Interviewer: The target is the UPF0102 protein ENX54_15575 from an Anaerolineae bacterium, possibly just one domain of it: MADARHGLGNRGEALAADYLEKHGYTIRERNYRVPNLGEIDIVAEEAGCLVYVEVRTRRGRAYGTPEDSITVAKKLRLVQLAMSYRQEHADLPLPGDERIDVVAVELTPAGRVFRIEIIKNAIGV

The binder starts as this nanobody: QVQLQESGGGLVQAGGSLRLSCAASGSINSSDNMGWYRQAPGKQREFVAISIGDGSAPAGSVKGRFTISRDNAKNTVYLQMNSLEPEDTAVYYCNVNPNSQPYWGQGTQVTVSA

The two are predicted to dock like this:
Amino acid sequence: MADARHGLGNRGEALAADYLEKHGYTIRERNYRVPNLGEIDIVAEEAGCLVYVEVRTRRGRAYGTPEDSITVAKKLRLVQLAMSYRQEHADLPLPGDERIDVVAVELTPAGRVFRIEIIKNAIGV
Amino acid sequence: QVQLQESGGGLVQAGGSLRLSCAASGSINSSDNMGWYRQAPGKQREFVAISIGDGSAPAGSVKGRFTISRDNAKNTVYLQMNSLEPEDTAVYYCNVNPNSQPYWGQGTQVTVSA
């Protein structure tokens, strides 16, 4: 039922993680989940900042960009998840500054990478 | 380009209430996110609440006690703080992120005595 979408999402996240590492991010955790609230795709650090990353993946050119129209509800959920992460790790040294980035992953219809883009501070918090 | 002025802090006994205000001047839109953070001495800045579009999200630690609201005609965001505890003692900062560019106020001190 959701196998193709699940596989696309998982591959998009792996591509995003590799891309982030190439661009100066250090991955702390992937798929951080809070029951009944949701998950953060990637938690990372970059330039002294704790970065929560939403990965948006699209295949094919027939639809809009991967970063198109993140809903208010999704933005609020990401903020709540970020708060949960920091609270859960309150006893560890974390960077003081934080932000939410989006990584847009565009694939060709054949599944090859067309473009990966980091959109820093994409959800202004 | 954007200036923020917090007000409403002060000294209050545990169990009491305060209402913080943050007036924004300059180039902001009603669609820009506005929020509250706080920083206690020796601690990192901590998220308190945010207003995004027609929704809001308080931090879990203050859920049910703090309420954020917004008056777009005045470009002002409010934080109603009820049932205050000594652990709420901090400098409270307002922020706004027009075009993903963060602006912060100078902060207002809230002190909750036992």

Where does it sit?

Designer: Against a helical stretch of the target, Val72 to Arg86, a loop around Asp97, and the tail ending at Val125. Numbering runs sequentially along each chain, not by an antibody scheme. Every structure and outcome here is computed, not measured in a lab.

Interviewer: The first step makes two changes, N33S in CDR1 and S56T in CDR2. Asn33 hydrogen-bonds to the backbone of target Gly124, and Ser56 grazes target Leu76. What happens?

Designer: The pair is predicted to boost binding and becomes the reference, the design to beat. Ser33 and Thr56 only brush those same partners, but framework Tyr37 now packs against target Val125 and hydrogen-bonds to its backbone. Binder Ile50 loses Val125, and binder Gln44 its bond to target Arg86. Neither change can take the credit alone.

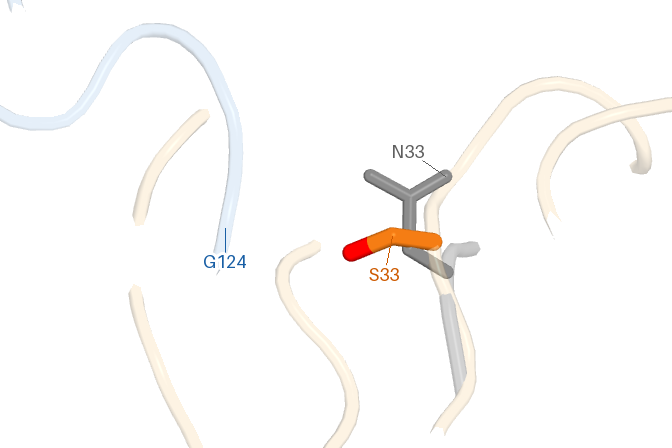
N33S beside target Gly124, with the old side chain gray, the new one orange and the target blue. In every panel, a dashed line is a polar contact in that particular model; the text counts only contacts that most of the models share.

Interviewer: Next is G55A in CDR2, where the glycine skims target Leu76.

Designer: That is predicted to diminish binding sharply, and no reliable pose emerges. The loop may need a backbone shape that glycine adopts most easily.

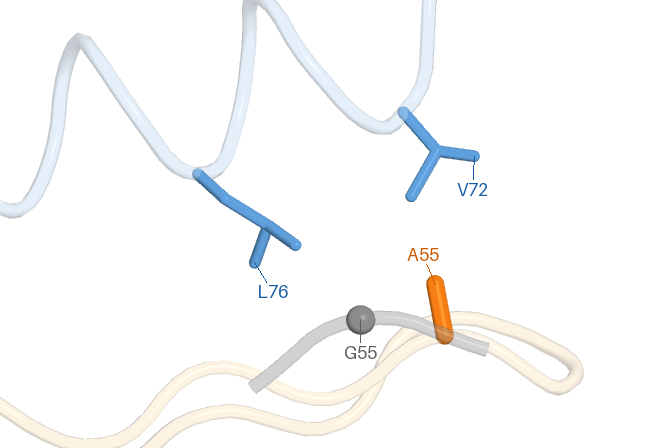
G55A with target Val72 and Leu76.

Interviewer: What about S33Y, replacing the serine that brushes target Gly124?

Designer: Tyrosine is predicted to diminish binding greatly. The nanobody has no dependable placement, perhaps because the ring is too bulky so near the target's backbone.

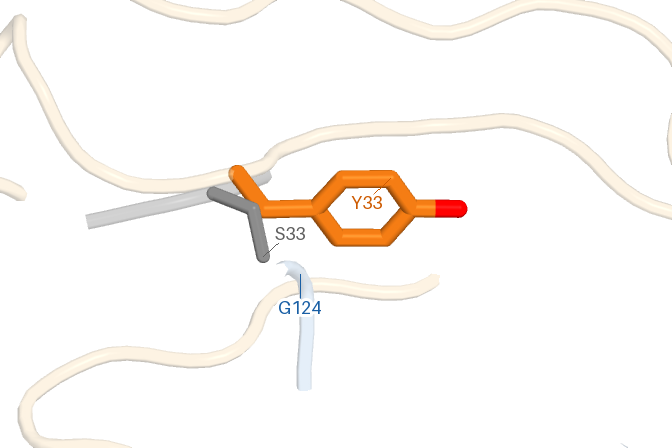
S33Y beside target Gly124.

Interviewer: And A57L in CDR2? The alanine just reaches target Leu76 and Gln80.

Designer: It is predicted to boost binding, so Leu57 joins the reference. It packs against target Val79, Gln80 and Met83, probably covering a largely greasy helix face that alanine is too short to fill.

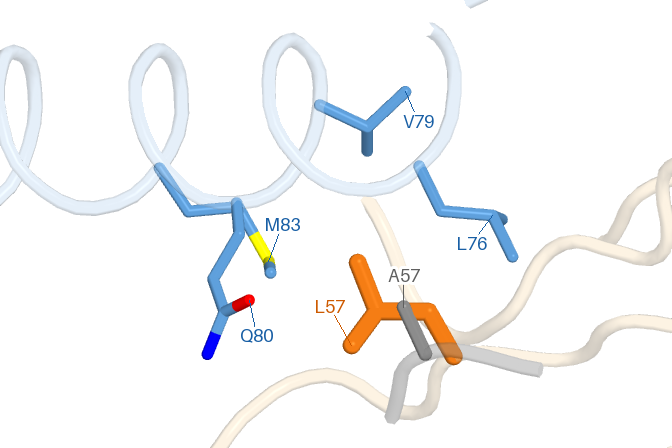
A57L with target Leu76, Val79, Gln80 and Met83.

Interviewer: Now I52Y with N97Y. Ile52 in CDR2 rests on target Val72, Lys75 and Leu76. Asn97 in CDR3 hydrogen-bonds to target Asn121 and lies against Gly124.

Designer: Together they are predicted to diminish binding severely, leaving no trustworthy pose. Either ring could crowd an already fitted contact, and the two effects can't be separated.

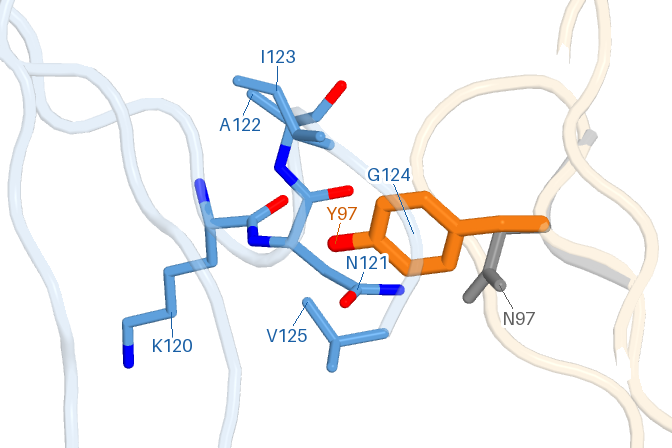
N97Y laid onto the earlier design's pose, with target Lys120 through Val125.

Interviewer: How does L57H fare, given that the leucine lies on target Val79, Gln80 and Met83?

Designer: Histidine is predicted to diminish binding steeply, and the complex becomes uncertain. A flat, polar ring seems a poor substitute for leucine against valine and methionine.

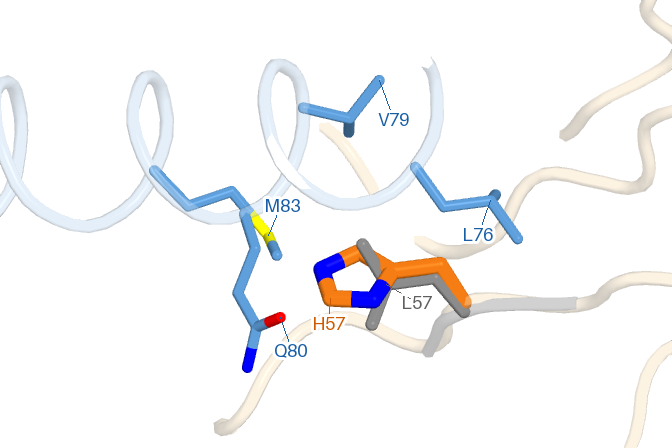
L57H laid onto the earlier design's pose, with target Leu76, Val79, Gln80 and Met83.

Interviewer: Then G55D. In the reference, that glycine lightly touches target Val72 and Leu76.

Designer: This is predicted to diminish binding by a wide margin. Asp55 does pack against Leu76, but binder Asn97 loses its hydrogen bond to target Asn121. Charge suits that greasy spot poorly, though alanine's result suggests that losing glycine is itself costly.

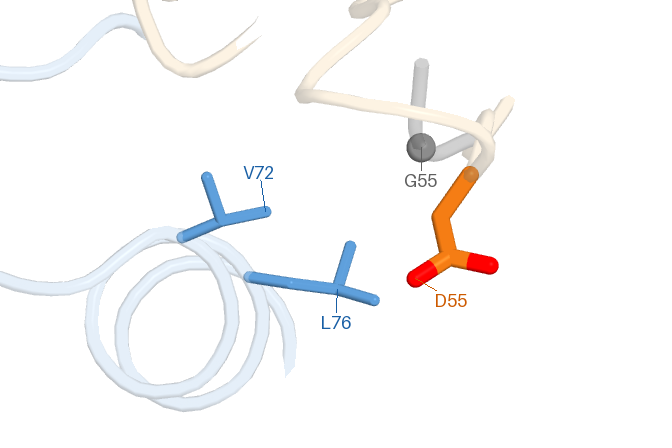
G55D with target Val72 and Leu76.

Interviewer: What of S33V with G53I? Ser33 grazes target Gly124, and Gly53 in CDR2 grazes target Val72.

Designer: The combination is predicted to diminish binding heavily, with no settled pose. Both add branched bulk where space may be short, and either could be responsible.

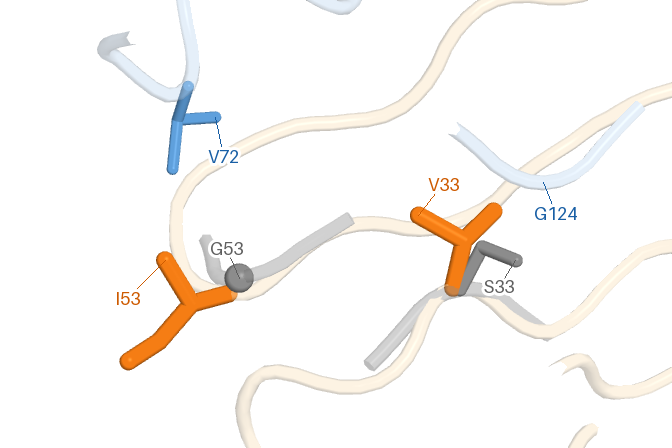
S33V and G53I laid onto the earlier design's pose, with target Val72 and Gly124.

Interviewer: S33N with L57A restores two starting residues. Ser33 skims target Gly124, while Leu57 covers target Val79, Gln80 and Met83.

Designer: Going back is predicted to diminish binding greatly. Asn33 regains its bond to the Gly124 backbone, and binder Ile50 and Ser100 pack on target Val125 and Asn121, respectively. Ala57, however, hardly reaches Leu76 and Gln80. Lost helix packing probably contributes, judging from A57L alone, but asparagine's share is unknown.

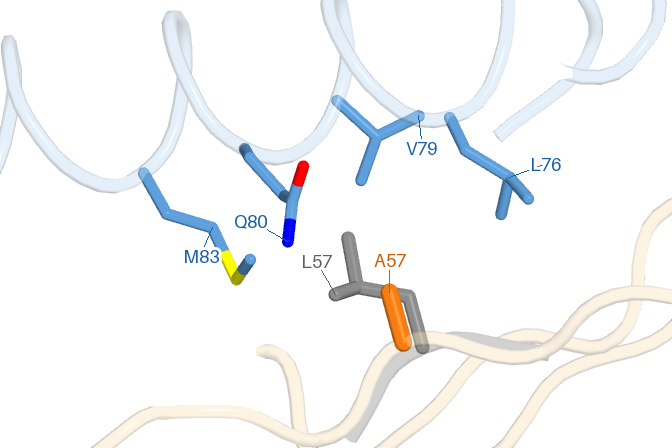
L57A with target Leu76, Val79, Gln80 and Met83.

Interviewer: And G55T, at the glycine brushing target Val72 and Leu76?

Designer: Threonine is predicted to diminish binding sharply and gives no reliable pose. Small, charged and branched replacements all fare badly, which suggests a need for glycine's flexibility or lack of bulk.

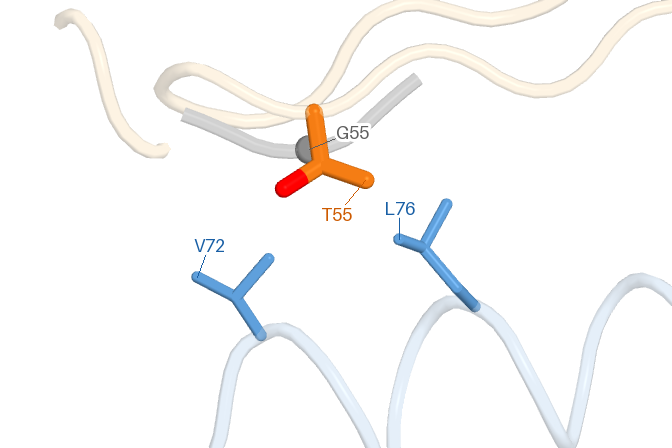
G55T with target Val72 and Leu76.

Interviewer: S31A changes a CDR1 serine in faint contact with target Lys75.

Designer: Predicted binding is about the same, and the reference stays. Ala31 makes no lasting contact with the target, so the hydroxyl probably contributes little.

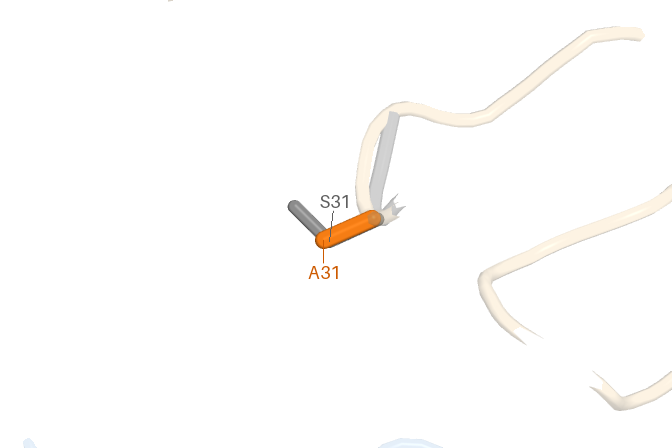
S31A, with no target residue close enough to be drawn.

Interviewer: What about N95V with Q101L in CDR3? Asn95 grazes target Val125, and Gln101 grazes target Asn121.

Designer: Predicted binding is essentially unchanged, so neither is kept. Both contacts remain faint, although binder Ser100 now packs on Asn121. Greasier side chains presumably gain little where they bury so little.

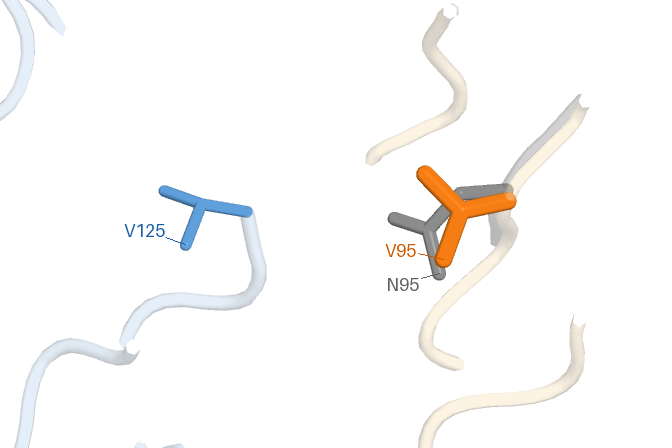
N95V beside target Val125.

Interviewer: Next, S33I, again at the serine skimming target Gly124.

Designer: Isoleucine is predicted to diminish binding severely, and the placement is uncertain. Its branch close to the backbone may be hard to accommodate.

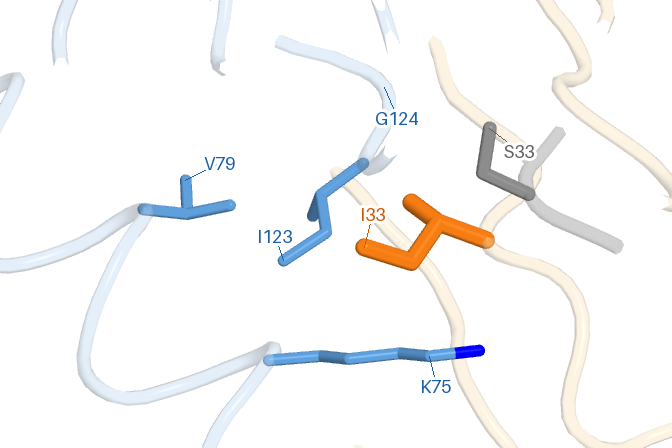
S33I with target Lys75, Val79, Ile123 and Gly124.

Interviewer: And S33L, at that same light contact with target Gly124?

Designer: Leucine is predicted to diminish binding too, though less drastically. It packs on Gly124, while binder Ile50 and Ser100 gain packing on target Leu76 and Asn121. But binder Gln44, Phe47 and Leu57 lose packing on target Gly96, Val79 and Met83, respectively. Branching farther out may let leucine fit, at the price of shifting the nanobody.

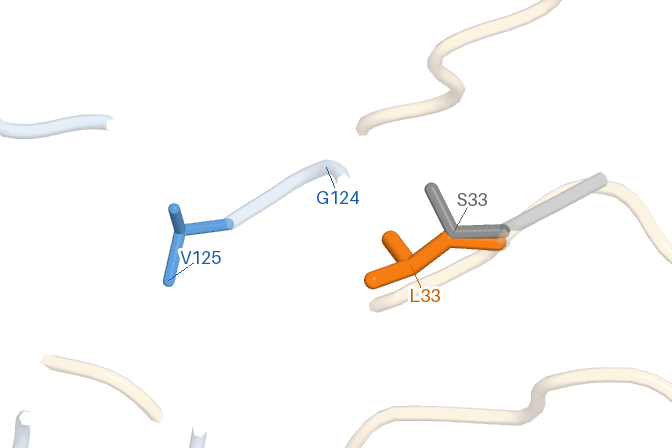
S33L with target Gly124 and Val125.

Interviewer: In CDR3, S100V replaces a serine that hydrogen-bonds to the backbone of target Asn121.

Designer: The change is predicted to diminish binding. Val100 only brushes Asn121, and the likely cost is that hydrogen bond, which valine's side chain cannot make.

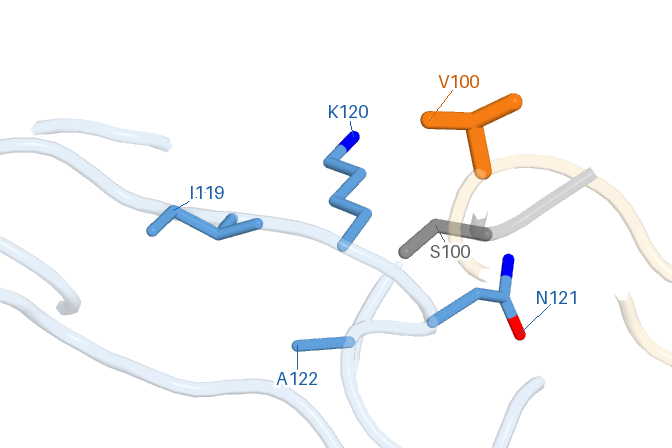
S100V with target Ile119, Lys120, Asn121 and Ala122.

Interviewer: And S100R, replacing the same serine bonded to target Asn121?

Designer: Arginine is predicted to boost binding greatly and enters the reference. It packs along target Ile119, Asn121 and Ala122 and hydrogen-bonds to the Lys120 backbone, while its own backbone bonds to Asn121. Binder Gln44 and Ile52 lose packing on target Gly96 and Val72. Arginine's length and hydrogen-bonding tip probably explain the gain, as it forms no salt bridge.

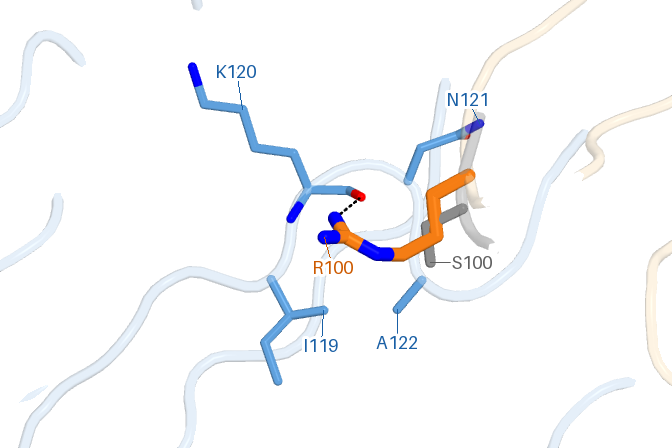
S100R with target Ile119, Lys120, Asn121 and Ala122.

Interviewer: Which design is best overall?

Designer: The one carrying N33S, S56T, A57L and S100R, which has a confidently modelled interface and is predicted to bind far better than the start: QVQLQESGGGLVQAGGSLRLSCAASGSINSSDSMGWYRQAPGKQREFVAISIGDGTLPAGSVKGRFTISRDNAKNTVYLQMNSLEPEDTAVYYCNVNPNRQPYWGQGTQVTVSA

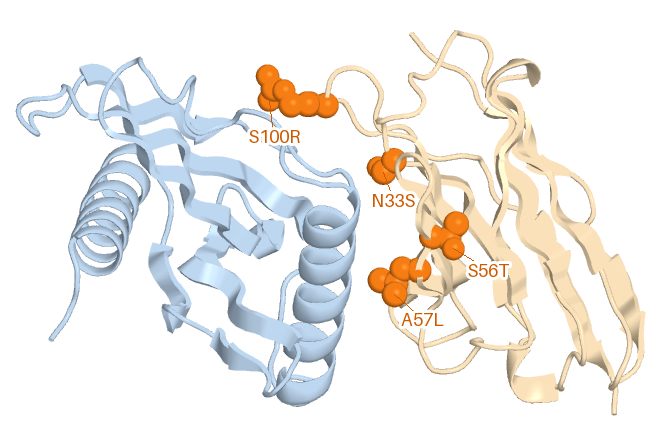
The whole final complex, target pale blue and binder pale orange, with side chains that differ from the start as orange spheres.

Interviewer: So what does this target want from a binder?

Designer: The predictions favor hydrophobic cover on its helix. In the final model, binder Phe47, Ile50, Ile52 and Leu57 share target Lys75, Leu76, Val79, Gln80 and Met83, and leucine does better at 57 than alanine or histidine.

Along the target's tail, they favor hydrogen bonds backed by packing. Binder position 100 suits a long donor such as arginine, and position 33 a small serine, which in the final model bonds to the Gly124 backbone. Binder Asn97 bonds to target Asn121, and binder Tyr37 and Ile50 pack on target Val125. Framework Arg45 forms a salt bridge with target Asp97, and Gln44 again bonds to target Arg86, though no step changes these framework residues.

The predictions argue against replacing binder Gly55, adding bulk at 33, putting valine at 100, or placing tyrosines at both 52 and 97. The greasier side chains tried at 31, 95 and 101 bring no predicted gain.